# Substitutions in a minibinder against Spt5

The target was transcription elongation factor Spt5 from Acidianus ambivalens.

Target sequence: MESKIRNYYAVKVTGGQEVSVGLMLEERAKTNNIPEIYSIIVPPGLKGYVIVEASGPHVVKLLIAGIRHVRGIAQGLVPKDHIVKMVSKKVTGPTIKEGDLVEVVSGPFRGMQAQVVKVTEGKGEVVLNILESAFPLQVTIPVDQVKPVKKT

Starting binder: GPRYVLRLRLTSDDADVPPGLRMPYFVVNPEALDSGLSDEERREFAEDRAEILLAALDAHGADTPRVRRWRELAEALRAAAERDEPFVAEVLD

Co-folded model of the target and the binder:
């Protein structure tokens, strides 16, 4: 008569570390043979969280204990329908790589084209080489202040 | 033994993987989950996993051979769960 409970928990993590934490949690669940961790999901565009499917919060607490960049478990459960919405959400932030051409969309460099020099993972910033400057000019700005220039 | 196992690694930066599908989705090995789950619970897991994968594929998928293969596997998992038939597949890219 007794069935296992299956719930989705949102684990709070440092922004930009979602994939790294997801990989560490998956490895720990397998290495420590934690039987009631059923899946781990890092939905695209969900900043600051990793989703863990488990039998209860105590198992999730055991899983995350001592893992760097984990800040705790969010209060409450995430319904499956919310998970479906999260993975269905369009990725509104561009994927920005070193070497990409971008346009600055806000701030004092608005409207200028730049080449990405470096992506600062975990901080949400990019280092840009402003291409329309009369002198070498590198700036660090938030990634949400740039958009990709179409490559075709 | 395991009845509904689909392992996909969706963390690839490969050019043919759309950005919206570049997410870690780890299905922890059912054998590591222990045999404490009922057959209905295993079927529900399979159905939920297929639904989540198909939702992501519907929203972000391009018409490429790799994305078509992932969709075929997700649909096969759903169909196997609906017919109460075993399903085992593994794609590690």
């Amino acid at each position: 008569m007794e069935s296992k409970i299956r719930n989705y928990y949102a684990v709070k993590v440092t922004g930009g570390q979602e994939v790294s934490v997801g990989l560490m949690l998956e490895e720990r669940a397998k290495t420590n043979n934690i039987p009631e961790i059923y899946s781990i999901i890092v939905p695209p565009g969900l900043k600051g969280y990793v989703i863990v499917e488990a039998s209860g919060p105590h198992v999730v607490k055991l899983l995350i204990a001592g893992i760097r960049h984990v800040r705790g478990i969010a209060q409450g459960l995430v319904p499956k329908d919310h998970i479906v919405k999260m993975v269905s959400k369009k990725v509104t932030g561009p994927t920005i790589k070193e070497g990409d051409l971008v346009e600055v969309v806000s701030g004092p460099f608005r409207g200028m084209q730049a080449q990405v020099v470096k992506v600062t993972e975990g901080k949400g910033e990019v280092v840009l080489n402003i291409l329309e400057s009369a002198f070498p000019l590198q700036v660090t700005i938030p990634v949400d202040q740039v958009k990709p220039v179409k490559k075709t | 033994g395991p009845r509904y196992v689909l392992r996909l690694r969706l963390t690839s930066d490969d050019a043919d993987v759309p950005p919206g599908l570049r997410m870690p989705y780890f299905v922890v090995n059912p054998e590591a989950l222990d045999s404490g789950l009922s057959d209905e619970e295993r079927r529900e897991f399979a159905e939920d996993r297929a639904e989540i994968l198909l939702a992501a594929l519907d929203a972000h998928g391009a018409d490429t051979p790799r994305v078509r293969r992932w969709r075929e596997l997700a649909e096969a998992l759903r169909a196997a769960a609906e017919r109460d038939e075993p399903f085992v597949a593994e794609v590690l890219d």

All structures and binding outcomes here were computed, not measured.

Step 1. H60V replaced a histidine in the binder's second helix that hydrogen-bonded to the target backbone at V87 and K89 and lay against K90. Against the parent (the best design so far, here the starting one), the predicted effect on binding was neutral. V60 made no steady contact, suggesting that the histidine's bonds were dispensable. The parent was kept.

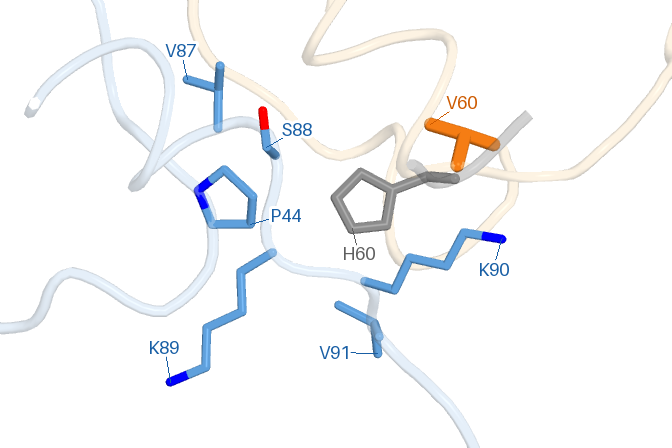
H60V near target V87, K89 and K90, with the old side chain gray, the new one orange and target residues blue. Only one of the repeated predictions is pictured each time, with dashes for its possible hydrogen bonds; some don't hold up in repeat predictions, and the text doesn't count them.

Step 2. Y25N changed a tyrosine in the binder's first strand that rested on target I41. With it in place, the target was predicted to be engaged better, and this design became the parent. N25 had no steady contact to explain the gain. Elsewhere, binder R7 formed a salt bridge with target E26, and binder L37 and F45 reached target R6 and E53, respectively, so removing the ring may have let the binder settle differently.

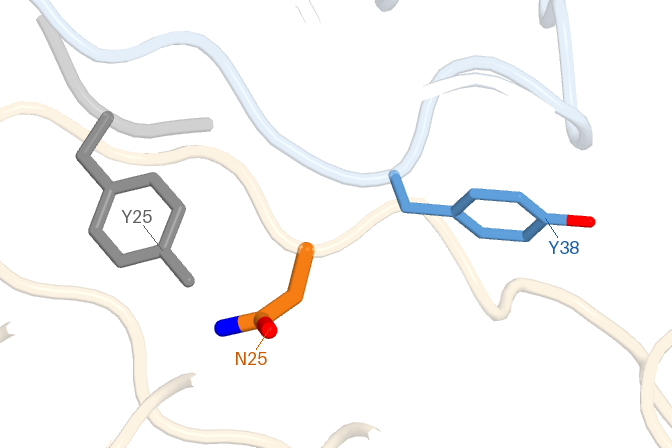
Y25N and target Y38, with the old binder overlaid on the new pose.

Step 3. V27F, E31Q, D34N and R49H changed residues with no steady contacts, although R49 grazed target Y38. The binder was now predicted to bind slightly more readily, and all four were carried forward. In a shifted pose, F27 lay against target E26, A29, K30 and I40, Q31 met target N33, H49 hydrogen-bonded to target E53, and N34 stayed free. Binder residues 25, 27 and 29 now made the backbone bonds to target V42, I40 and Y38 originally made by binder 24, 26 and 28. Burying the new ring plausibly helped, though no substitution was isolated.

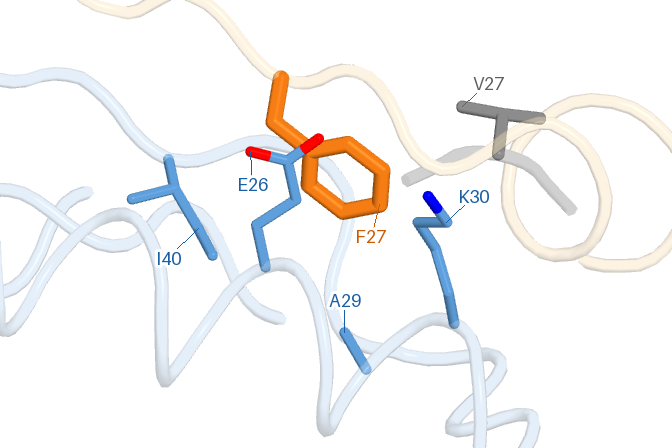
V27F among target E26, A29, K30 and I40, with the old binder overlaid on the new pose.

Step 4. R3P, L37A, D48E and H49L came together. R3 was free, L37 touched target I5, R6 and Y38, D48 formed salt bridges with target R6 and K80, and H49 bonded to target E53. For this variant, binding was expected to be weaker than the parent's. The pose moved, P3, A37 and L49 held no contacts, and E48 lost the bridge to target K80 while approaching the like-charged target E53. Both lost contacts and repulsion could have contributed.

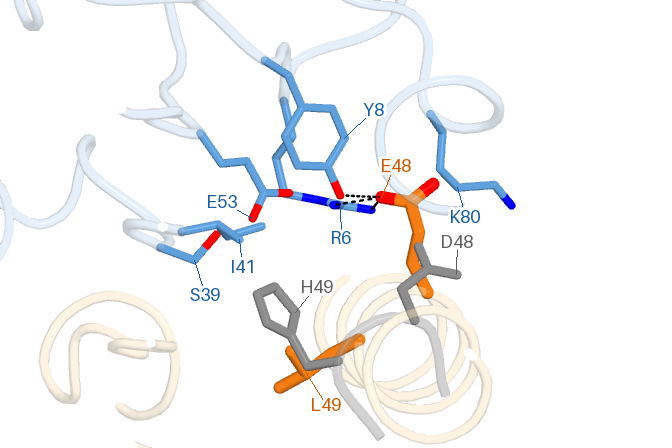
D48E and H49L near target R6, Y8, E53 and K80.

Step 5. The substitutions were N25E, Q31Y, S35E and F45V. N25 paired with target V42, Q31 touched target N33, S35 was free, and F45 covered target R6, Y38, S39 and E53. Carrying these, the binder was unchanged in predicted binding, and the parent stayed. E25 kept the backbone bond and added target V19, Y31 added target P35, and V45 retained only target R6. Gains and losses may have cancelled.

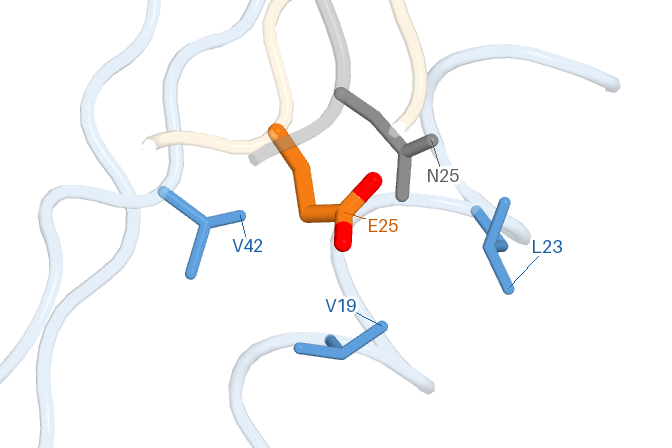
N25E beside target V19, L23 and V42.

Step 6. L37W, E44K, I52M and A59Y were combined. L37 sat on target I5, R6 and Y38, E44 brushed target R6, I52 rested on target I83 and V87, and A59 met target S88. With these made, binding was predicted to be poorer. W37 traded target I5 for K4, M52 left target V87 for Y8 and K80, and Y59 added target K89 and K90. K44 put a positive charge beside target R6, one possible cost alongside the altered hydrophobic packing.

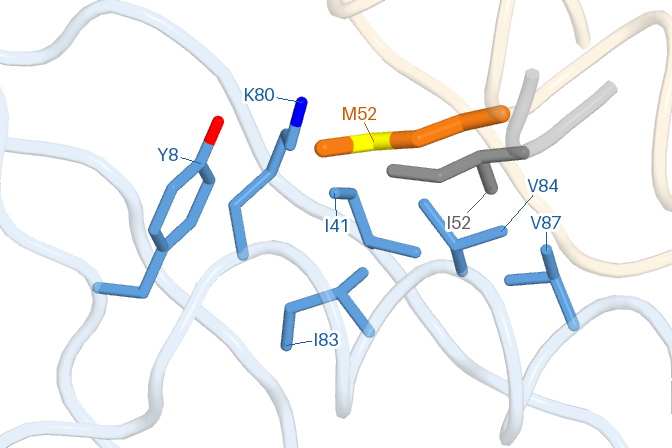
I52M among target Y8, K80, I83 and V87.

Step 7. The next set was G20S, N25P, F27Y and Q31E. G20 grazed target P44, N25 paired with target V42, F27 covered target E26, A29, K30 and I40, and Q31 touched target N33. The computed call on binding was unfavorable. P25 and Y27 kept their backbone bonds, but the pose shifted, Y27 missed target A29, and binder L37 left target I5, R6 and Y38 for K4. Proline may have strained the strand, though it was not tested alone.

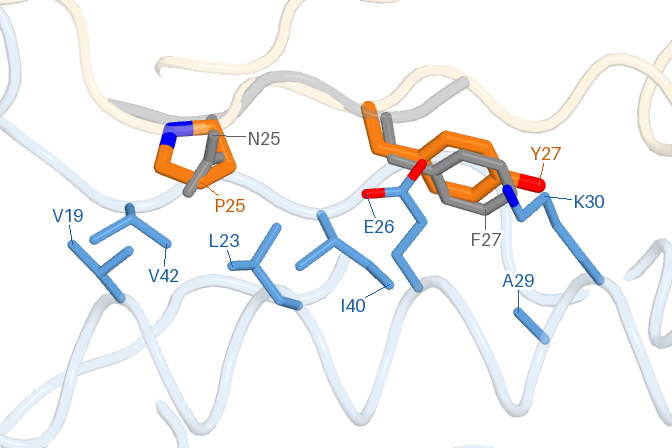
F27Y and N25P near target V19, L23, E26, K30, I40 and V42.

Step 8. F27V, N29Q, L37A and F45W all altered interface residues. F27 covered the patch around target I40, N29 hydrogen-bonded to the target backbone at I34, I37 and Y38, and L37 and F45 both touched target R6 and Y38. With these in place, modelled engagement was worse than the parent's. In a changed pose, V27 touched only target E26, Q29 lost the hydrogen bonds and A37 lost contact, while W45 bonded to target E53. Weakened strand pairing was a likely cause.

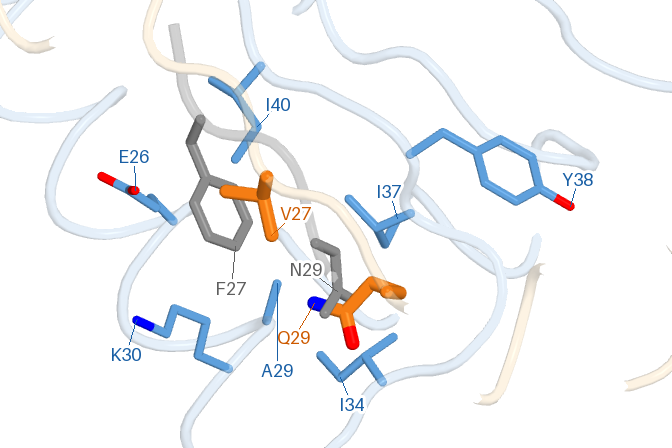
F27V and N29Q near target E26, I34, I37, Y38 and I40.

Step 9. D16E, A32S and I52L changed a free loop residue, an alanine on target P35 and Y38, and an isoleucine on target I83 and V87. The binder was predicted to bind as before, so none was kept. E16 stayed free, S32 retained target Y38, and L52 rested on target I83 and V84. Leucine apparently served this hydrophobic surface adequately.

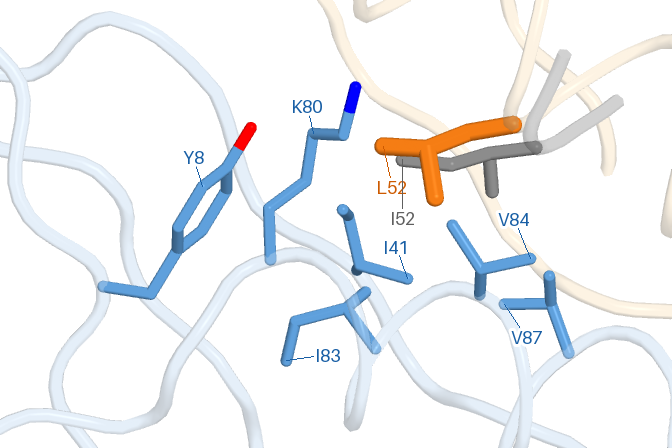
I52L beside target I83, V84 and V87.

Step 10. F26I, F27Y, Q31E and H49K replaced residues touching, respectively, target I41, the I40 patch, N33 and E53. Binding was expected to be on par with the parent's. The pose shifted, but I26 kept target I41, Y27 kept most of the patch, and E31 moved to target P35. K49 formed a salt bridge with target E53 and bonded to target Y8, gains perhaps offset by its closeness to target R6.

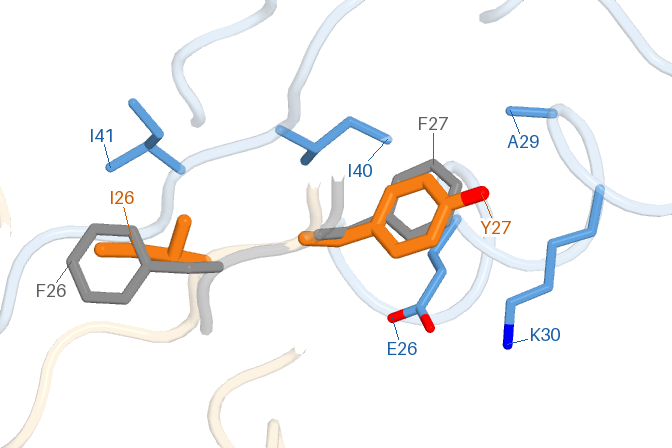
F27Y and F26I near target E26, K30, I40 and I41.

Step 11. Q31S shortened a side chain in the binder's first helix that lay against target N33. Carrying it, the binder matched the parent in predicted binding. S31 hydrogen-bonded to that same asparagine, so a small polar residue seemed sufficient here.

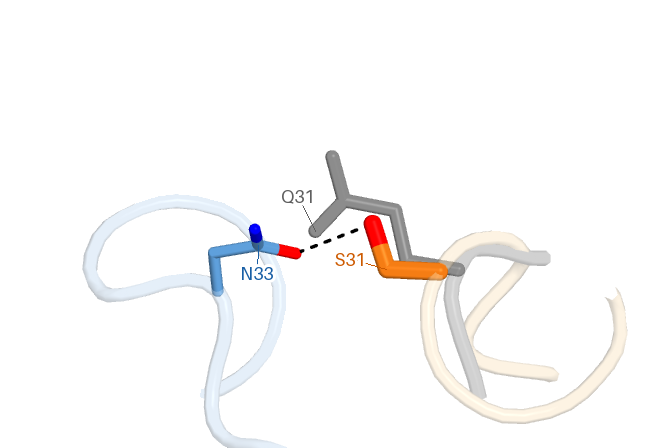
Q31S beside target N33.

Step 12. G20S, F26I and V28L came together. G20 grazed target P44, F26 rested on target I41, and V28 only brushed target Y38 and S39. With these made, predicted binding was slightly better, and the design became the parent. S20 grazed target V91, I26 and L28 kept their predecessors' contacts, and binder N29 gained packing against target Y38. These small differences did not clearly explain the gain.

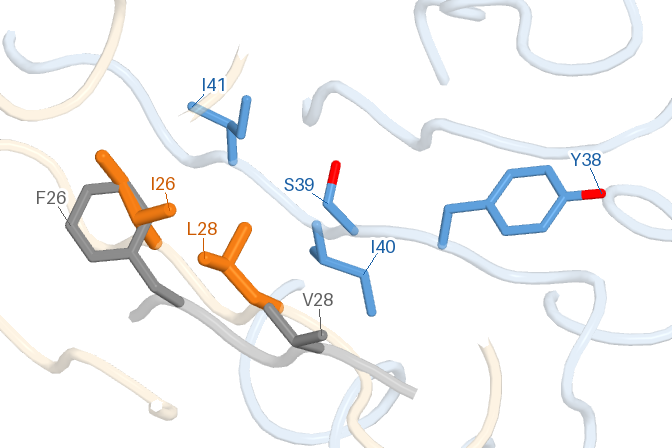
F26I and V28L along target Y38, S39, I40 and I41.

Step 13. N25F, F27Y, H49K and E90V were combined. N25 paired with target V42, F27 covered target E26, K30 and I40, H49 bonded to target E53, and E90 was free. The predicted effect on binding was judged neutral. F25 added target G22, L23 and E26, Y27 lost target K30, and K49 again bridged to target E53 close to target R6. Any benefit from the extra packing may have been offset by the other changes.

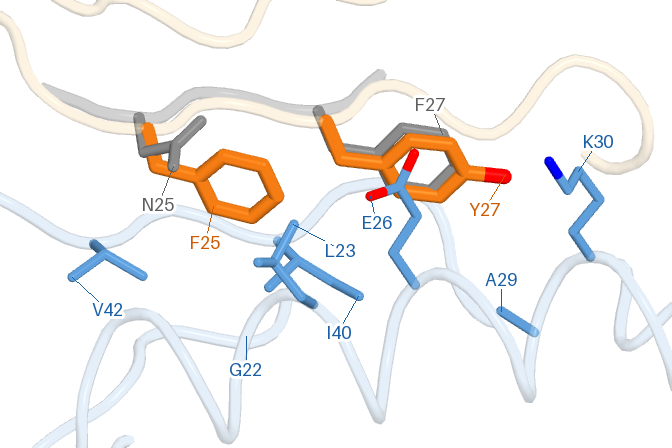
F27Y and N25F near target G22, L23, E26, I40 and V42.

Step 14. F27V, A32S and H49V replaced the ring on target E26, K30 and I40, the alanine on target Y38, and the histidine bonded to target E53. With these in place, the target was predicted to be engaged slightly less well. V27 kept its backbone bond but lay against only target E26, S32 kept target Y38, and V49 made no steady contact. Losing either the ring or the histidine's bond could have been responsible.

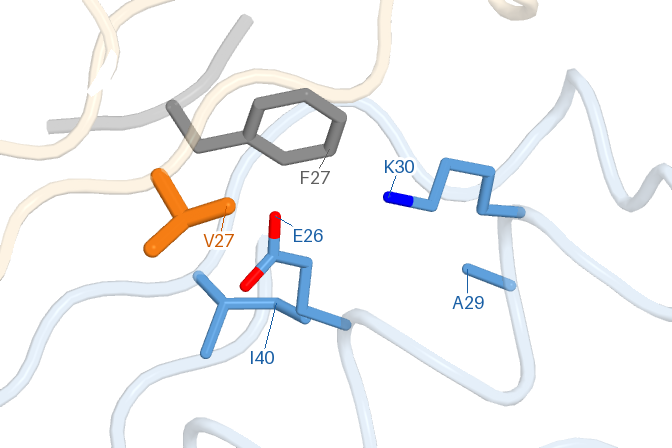
F27V among target E26, A29, K30 and I40.

Step 15. D13P changed a binder loop residue with no steady target contact. The binder was predicted to bind about as readily as the parent. P13 reached target V19 and binder L10 met target G22, L23 and E26, but binder R9 lost its salt bridge to target E26, suggesting an even trade.

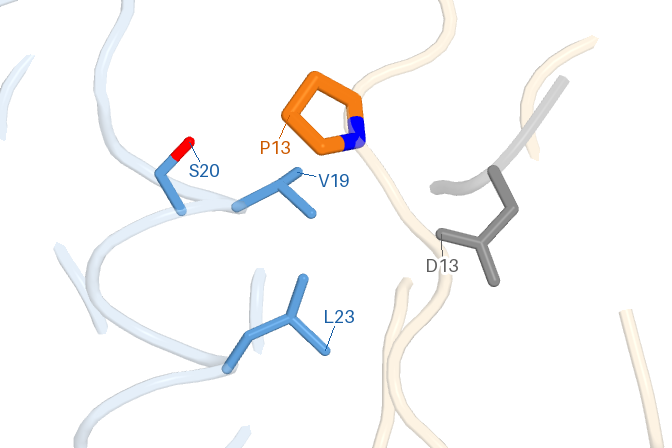
D13P near target V19, S20 and L23, with the old binder overlaid on the new pose.

Step 16. F27T alone replaced the ring lying on target E26, K30 and I40. For this variant, expected binding was weaker than the parent's. T27 kept the backbone bond to target I40 and hydrogen-bonded to target E26, but lost the packing against target K30 and I40. A polar bond apparently could not replace a ring covering the isoleucine and the lysine's hydrocarbon stem.

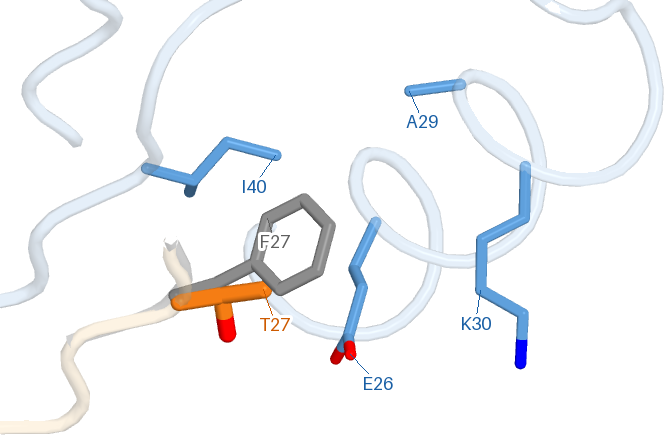
F27T among target E26, A29, K30 and I40.

Step 17. L37F enlarged a binder loop residue touching target I5 and Y38. Carrying it, the binder showed no change in predicted binding. F37 kept target Y38 and exchanged target I5 for K4, so the added bulk seemed to move the contact without improving it.

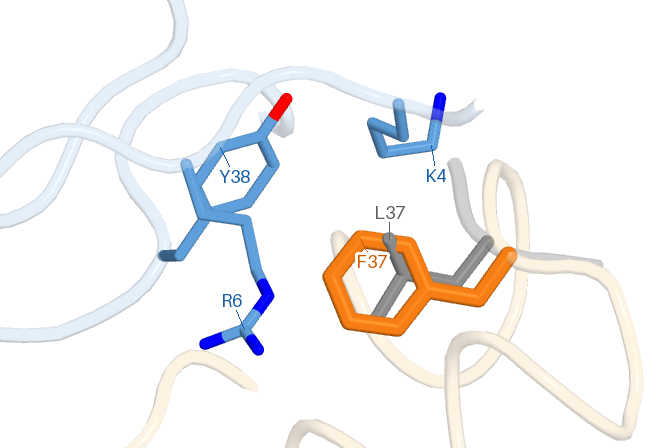
L37F near target K4, R6 and Y38, with the old binder overlaid on the new pose.

Step 18. L21Q, A62L and W70N changed two loop residues and one in the binder's third helix, none in steady contact with the target. With these made, binding was predicted to be comparable. The new side chains also stayed off the target, which probably explained the result.

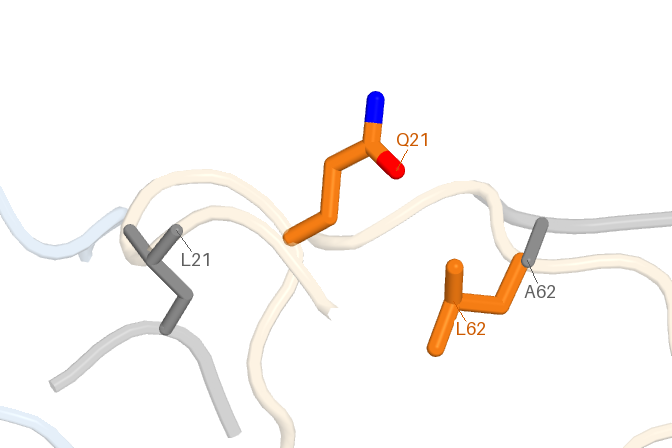
L21Q and A62L, with the old binder overlaid on the new pose and no target residue near enough to draw.

The best design came from step 12 and carried G20S, Y25N, F26I, V27F, V28L, E31Q, D34N and R49H. Its predicted binding was far better than the starting binder's, with moderate confidence in the modelled interface.

Final binder: GPRYVLRLRLTSDDADVPPSLRMPNIFLNPQALNSGLSDEERREFAEDHAEILLAALDAHGADTPRVRRWRELAEALRAAAERDEPFVAEVLD

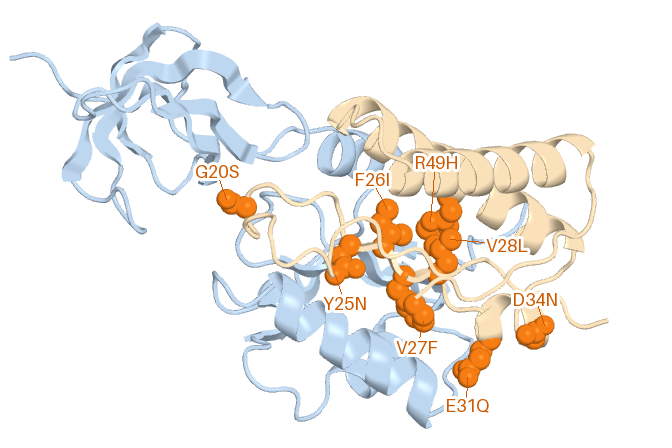
The final complex, with the target pale blue, the binder pale orange and side chains that differ from the start as orange spheres.

The predictions favored a binder whose backbone paired with target V42, I40 and Y38 through positions 25, 27 and 29. The clearest side-chain preference was phenylalanine at 27, covering target E26, K30 and I40; tyrosine was tolerated in two of three combinations. Asparagine outperformed the original tyrosine at 25, although glutamate and phenylalanine later appeared there in neutral variants. Binder 26 offered a hydrophobic residue to target I41, and asparagine at 29 bonded to the target backbone.

Beyond the strand, the favored designs placed large hydrophobic residues at binder 37 and 45 around target Y38, and a branched aliphatic residue at 52 on target I83. Binder D48 and E51 complemented the basic patch of target R6 and K80, and a hydrogen-bond donor at 49 met target E53.

The predictions argued most directly against a small side chain at binder 27. Proline at 25, glutamine at 29, alanine at 37, lysine at 44, glutamate at 48, aliphatic residues at 49 and methionine at 52 also appeared only in variants predicted to bind worse, but always alongside other substitutions, so those cautions were less certain.